Nanobody variants against a molybdopterin synthase subunit

The target is the molybdopterin synthase sulfur carrier subunit from Bacillales.

Target sequence: MIRVLYFAGLRDLTGKPEEIIDRREWTVQGFMDWAKATYPEFGDKTVFVAINEEYARPDDVIQAGDTVAMIPPVSGG

Starting nanobody, numbered sequentially along the chain: QLQLVESGGGLVQAGGSMRLSCAASKNIGPLSVGWHRQAPGKQRELVAKIEGDSTDYADSVKGRFTISRDNTKNTVYLQMNSLKVEDTAVYYCAADDYYFKRSYWGQGTQVTVSS

None of these binders has been made or tested, so every structure and binding outcome is a computed prediction.

1. The binder's Phe100, in CDR3, rests against the target's Ala50, Glu53, Tyr55 and Ile71. Should F100N be considered a gain-of-binding edit? Prediction: No, it loses binding. The model cannot place this design with confidence. A small polar amide is probably a poor substitute for a ring on this largely nonpolar patch.

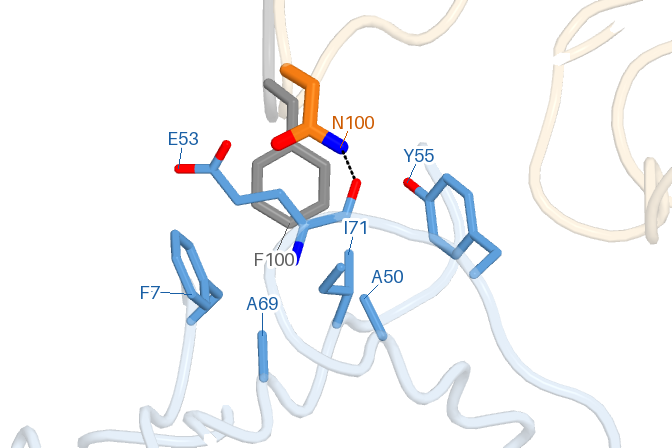
F100N, with the old side chain in gray, the new one in orange and target residues, including Ala50, Tyr55 and Ile71, in blue. The close-ups each come from a single predicted structure, whose polar contacts are dashed; the text counts only contacts that most of the models share.

2. The binder's Gly29, in CDR1, grazes target Phe48, while Phe100 covers the patch around target Ile71. Are G29Q and F100I likely to hurt the interaction? Prediction: Yes, they likely hurt it. No reliable binding position emerges. Isoleucine is nonpolar but lacks a flat ring, which may matter, though either edit could be responsible.

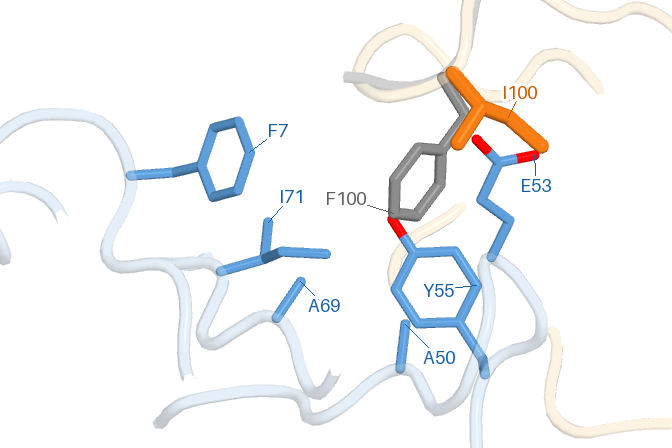
F100I beside target Phe7, Ala50, Tyr55 and Ile71.

3. In CDR1, Lys26 forms a salt bridge with target Glu54, and Pro30 lies against target Phe48 and Tyr55. Do K26R and P30L weaken or strengthen binding? Prediction: They weaken it. The new contacts are uncertain. Since arginine keeps the charge, suspicion falls on losing proline's rigid ring, but the edits are not separated.

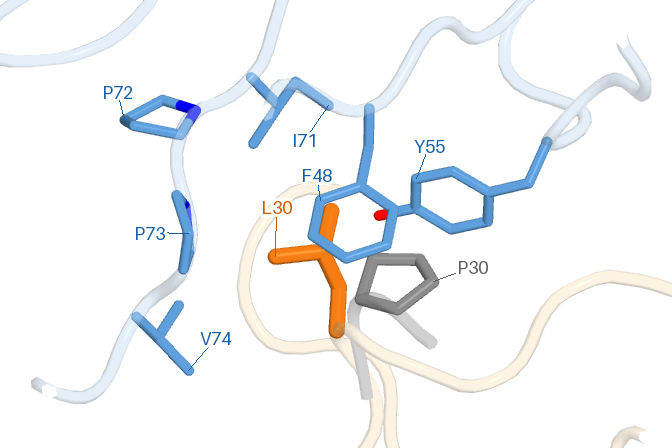
P30L near target Phe48, Tyr55 and Ile71.

4. The binder's Pro30 meets target Phe48 and Tyr55, and Tyr98, in CDR3, leans on target Val74. Is P30L with Y98L likely to strengthen binding? Prediction: No, it probably weakens it. The complex is not modelled with confidence. Both leucines offer nonpolar surface, so shape or loop geometry may be the difficulty.

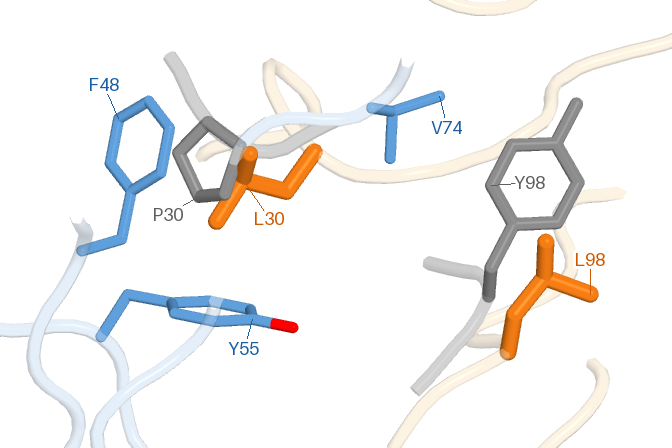
P30L and Y98L with target Phe48, Tyr55 and Val74.

5. Now take the binder's Tyr98 alone, with its contact to target Val74. Hypothetically, would Y98V make binding worse or better? Prediction: Neither, it stays about the same. Val98 makes no lasting contact, which suggests that the tyrosine's packing contributes little. The starting nanobody remains the parent sequence.

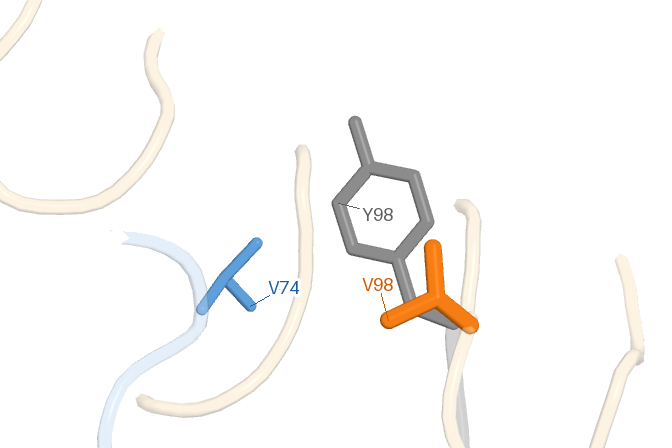
Y98V beside target Val74.

6. The binder's Phe100 touches the target's acidic Glu53 as well as Ala50, Tyr55 and Ile71. Should F100R count as a gain-of-binding edit? Prediction: No, binding falls. The design has no dependable placement. Any attraction to Glu53 probably fails to repay the cost of putting a charge among nonpolar neighbours.

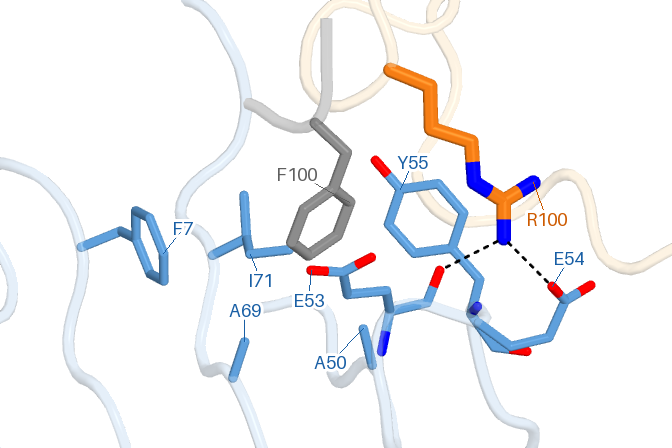
F100R with target Glu53, Glu54, Tyr55 and Ile71.

7. The binder's Asn27, in CDR1, only brushes target Tyr55 and Ala56, while Phe100 sits on target Ala50, Glu53, Tyr55 and Ile71. Would you expect N27V and F100Y to hurt the interaction? Prediction: No, they should help greatly. Val27 packs against target Tyr55, and Tyr100 keeps the old ring's partners while adding target Phe7. The binder's Tyr99 also gains a hydrogen bond to the backbone of target Pro72. Fuller packing by both loops is a plausible reason, though neither edit can claim the credit alone. This design becomes the parent sequence.

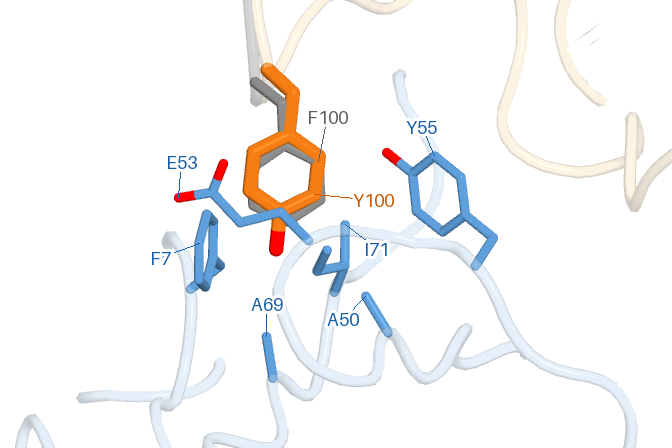
F100Y among target Phe7, Ala50, Glu53, Tyr55 and Ile71.

8. The binder's Gly29 just reaches target Phe48, and Tyr100 spans the patch that includes target Phe7 and Tyr55. Do G29A and Y100I weaken or strengthen binding? Prediction: They weaken it sharply. No trustworthy arrangement is found. Isoleucine probably cannot cover what the ring covers, and the added methyl at position 29 may also contribute.

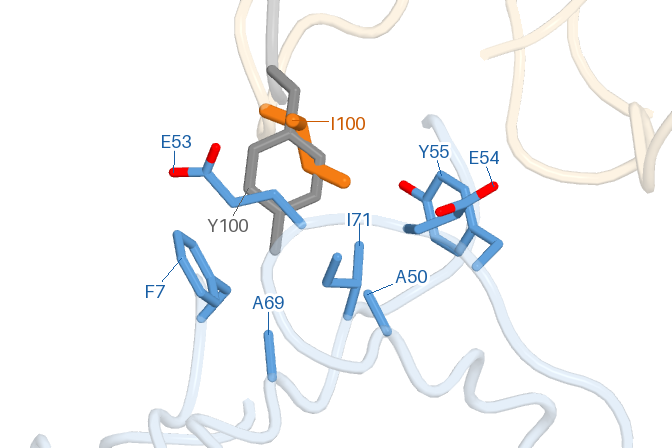
Y100I near target Phe7, Ala50, Tyr55 and Ile71.

9. Leu31, in CDR1, contacts target Tyr55, and Glu51, in CDR2, lies against target Val74. Are L31F and E51V likely to strengthen binding? Prediction: Yes, likely. Phe31 and Val51 keep the same partners, so the contacts alone do not explain the gain. Valine may suit the nonpolar Val74 better than a charged glutamate does, but that edit is not isolated. Both edits enter the parent sequence.

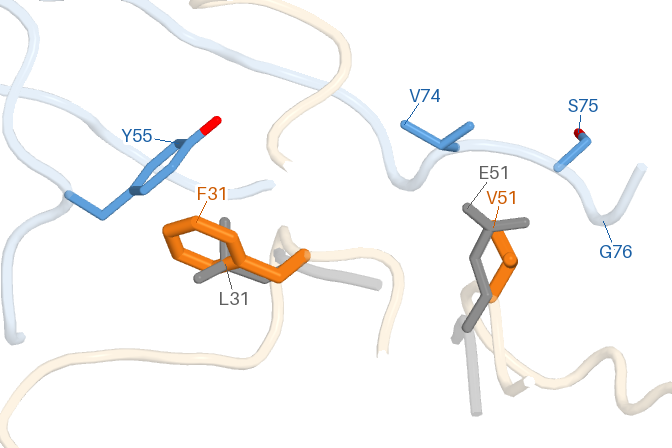
E51V and L31F with target Tyr55, Val74, Ser75 and Gly76.

10. The binder's Tyr100 touches target Phe7, Ala50, Glu53, Tyr55 and Ile71. Would Y100L make this a worse binder or a better one? Prediction: Far worse. Leu100 no longer reaches Phe7 or Ala50. Elsewhere in the binder, Val27 leaves target Tyr55, Tyr98 leaves target Val74, and Tyr99 loses its hydrogen bond to target Pro72, although it picks up target Ala8. The tyrosine at position 100 thus appears to help seat the wider interface.

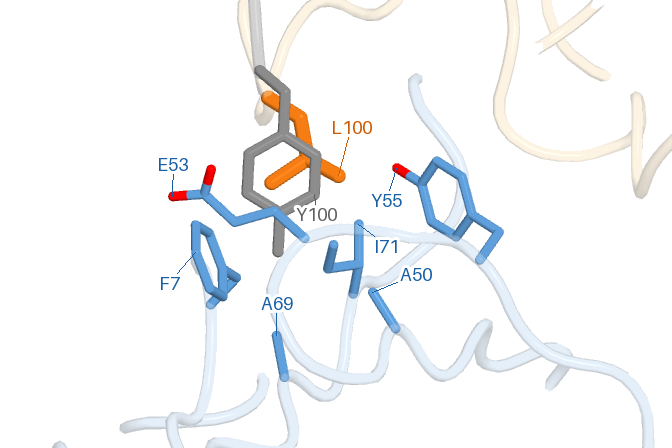
Y100L among target Phe7, Ala50, Glu53, Tyr55 and Ile71.

11. The binder's Phe31 rests on target Tyr55. Should F31K be considered a gain-of-binding edit? Prediction: Yes, it gains binding. Lys31 still lies against Tyr55, presumably through its hydrocarbon stem. The binder's Val27 adds a contact with target Arg57, and Arg102, in CDR3, trades a salt bridge with target Glu54 for one with Glu53. These shifts may explain the gain, as may extra positive charge near an acidic loop. Lys31 joins the parent sequence.

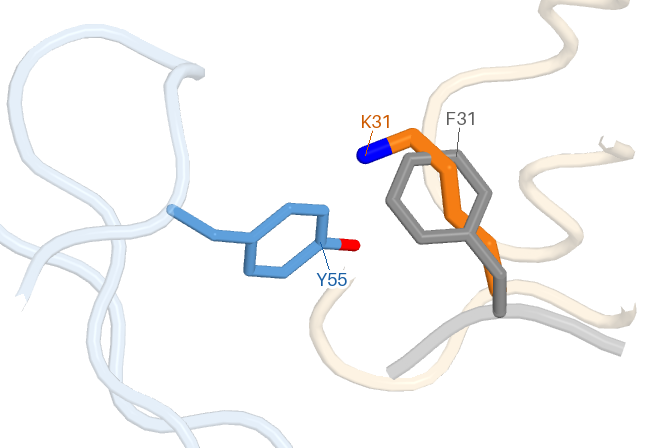
F31K beside target Tyr55.

12. The binder's Arg102 holds target Glu53 through a salt bridge and a hydrogen bond to its backbone. Is R102Y likely to hurt the interaction? Prediction: Yes, it likely hurts it badly. The model settles on no convincing complex. Tyrosine cannot supply the charge pairing, which is probably an important anchor.

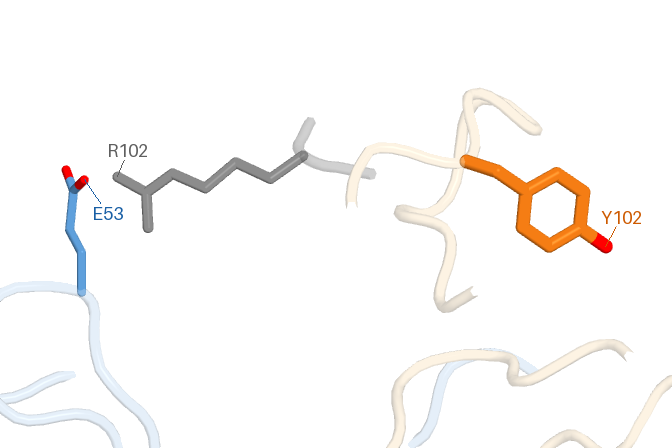
R102Y near target Glu53, with the variant laid onto the parent's pose.

13. The binder's Val27 contacts target Tyr55 and Arg57, and Tyr100 occupies the patch around target Phe7 and Ile71. Do V27N and Y100K weaken or strengthen binding? Prediction: They weaken it greatly. The new contacts cannot be assigned reliably. Both edits put more polar groups where the parent relies on packing, so each may carry a cost.

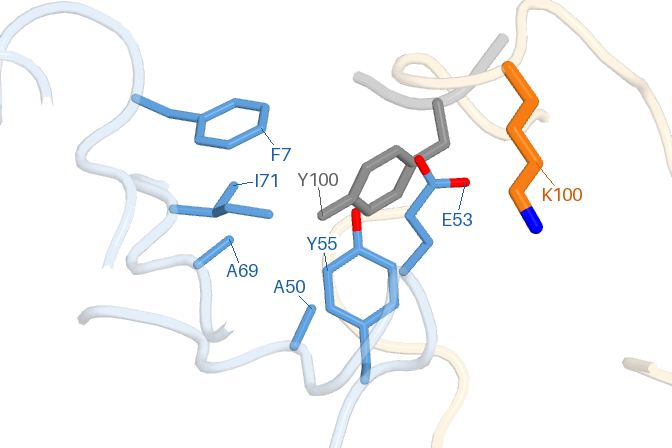
Y100K near target Phe7, Tyr55 and Ile71, superimposed on the parent's pose.

14. In CDR1, Ile28 skims target Tyr55, and Gly29 lightly touches target Phe48 and Tyr55. Are I28M and G29W likely to strengthen binding? Prediction: No, they probably weaken it by a wide margin. Trp29 does pack against Phe48, while Met28 has no consistent partner. These contacts do not account for the loss. Perhaps the loop needs glycine's small size or flexibility, or isoleucine's shape.

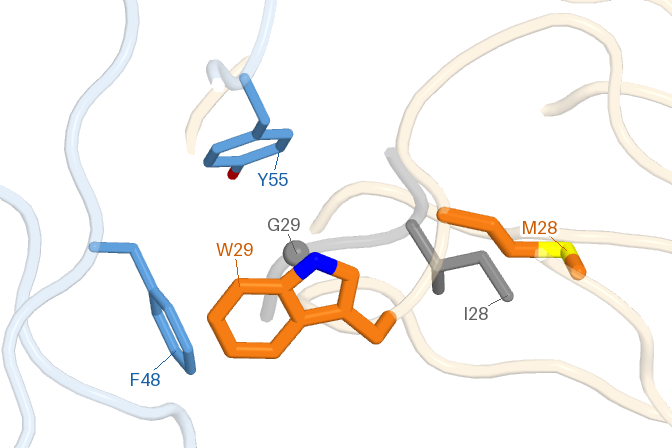
G29W and I28M with target Phe48 and Tyr55.

15. The binder's Tyr100 covers the patch around target Ile71, and Arg102 pairs with target Glu53. Hypothetically, would Y100H and R102S make binding worse or better? Prediction: Much worse. How this design would sit is unclear. Histidine is a smaller, more polar ring, and serine lacks arginine's reach and charge, so either could undermine CDR3.

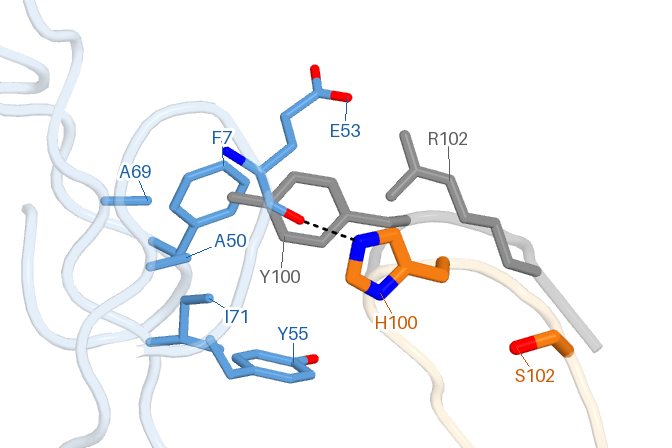
Y100H and R102S with target Phe7, Glu53, Tyr55 and Ile71.

16. The binder's Pro30 sits against target Phe48 and Tyr55, and Tyr100 reaches across its patch to target Phe7. Should P30L with Y100F count as a gain-of-binding design? Prediction: No, it loses a great deal of binding. Its placement is unresolved. The starting nanobody docks with Phe100 in the model, which casts suspicion on P30L, though removing the hydroxyl may add to the loss.

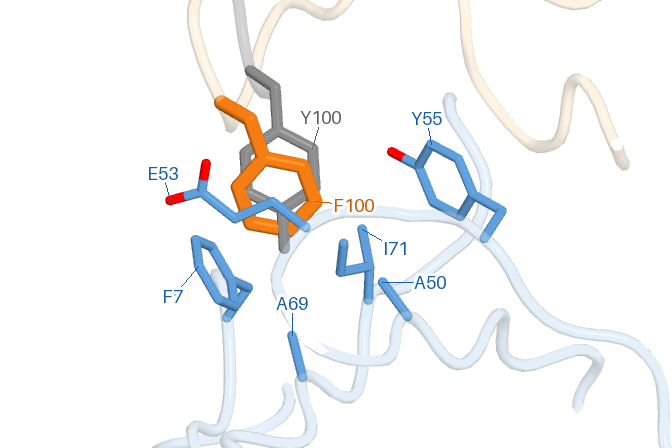
Y100F beside target Phe7, Ala50, Tyr55 and Ile71.

17. The binder's Pro30 meets the rings of target Phe48 and Tyr55, while Arg102 bonds to target Glu53. Could you say whether P30V and R102N are likely to hurt the interaction? Prediction: Yes, they likely hurt it severely. No clear binding mode appears. Valine probably changes the loop's shape and asparagine cannot form a salt bridge, but their shares of the loss are unknown.

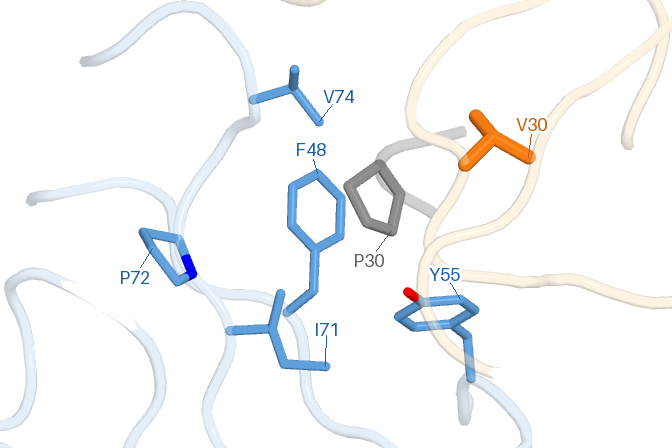
P30V near target Phe48 and Tyr55, overlaid on the parent's pose.

The best design overall is design 11, which differs from the start by N27V, L31K, E51V and F100Y. It is predicted to bind far better than the starting nanobody, with moderate confidence in the modelled interface.

Its sequence: QLQLVESGGGLVQAGGSMRLSCAASKVIGPKSVGWHRQAPGKQRELVAKIVGDSTDYADSVKGRFTISRDNTKNTVYLQMNSLKVEDTAVYYCAADDYYYKRSYWGQGTQVTVSS

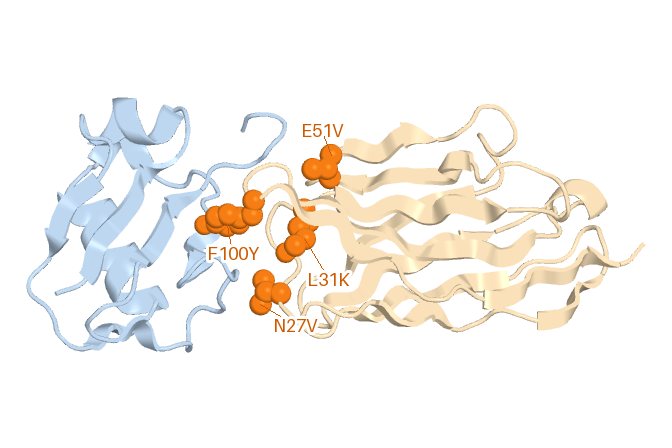
The whole final complex, with the target in pale blue, the binder in pale orange and the side chains that differ from the start as orange spheres.

What, then, does this target want from a binder? The predictions favor a large aromatic side chain, preferably tyrosine, at binder position 100, covering target Phe7, Ala50, Glu53, Tyr55 and Ile71. They also favor arginine at 102 to pair with target Glu53. Alongside these, the binder's Tyr99 packs against target Phe7, Ile71 and Pro72, and Asp97 hydrogen bonds to target Tyr55, though neither is varied here.

In CDR1, the favored combination gathers Val27, Pro30 and Lys31 around target Tyr55, with Lys26 bridging to target Glu54. Lysine outperforms phenylalanine at 31, so a ring on the target need not be met by another ring. Opposite target Val74, the best design carries a small nonpolar residue at binder position 51, while position 98 tolerates valine in the starting design.

The predictions argue against aliphatic, small polar or charged side chains at binder position 100, and against removing the charge at 102. They also discourage replacing the binder's Pro30 or enlarging its Gly29, although that evidence comes only from paired edits.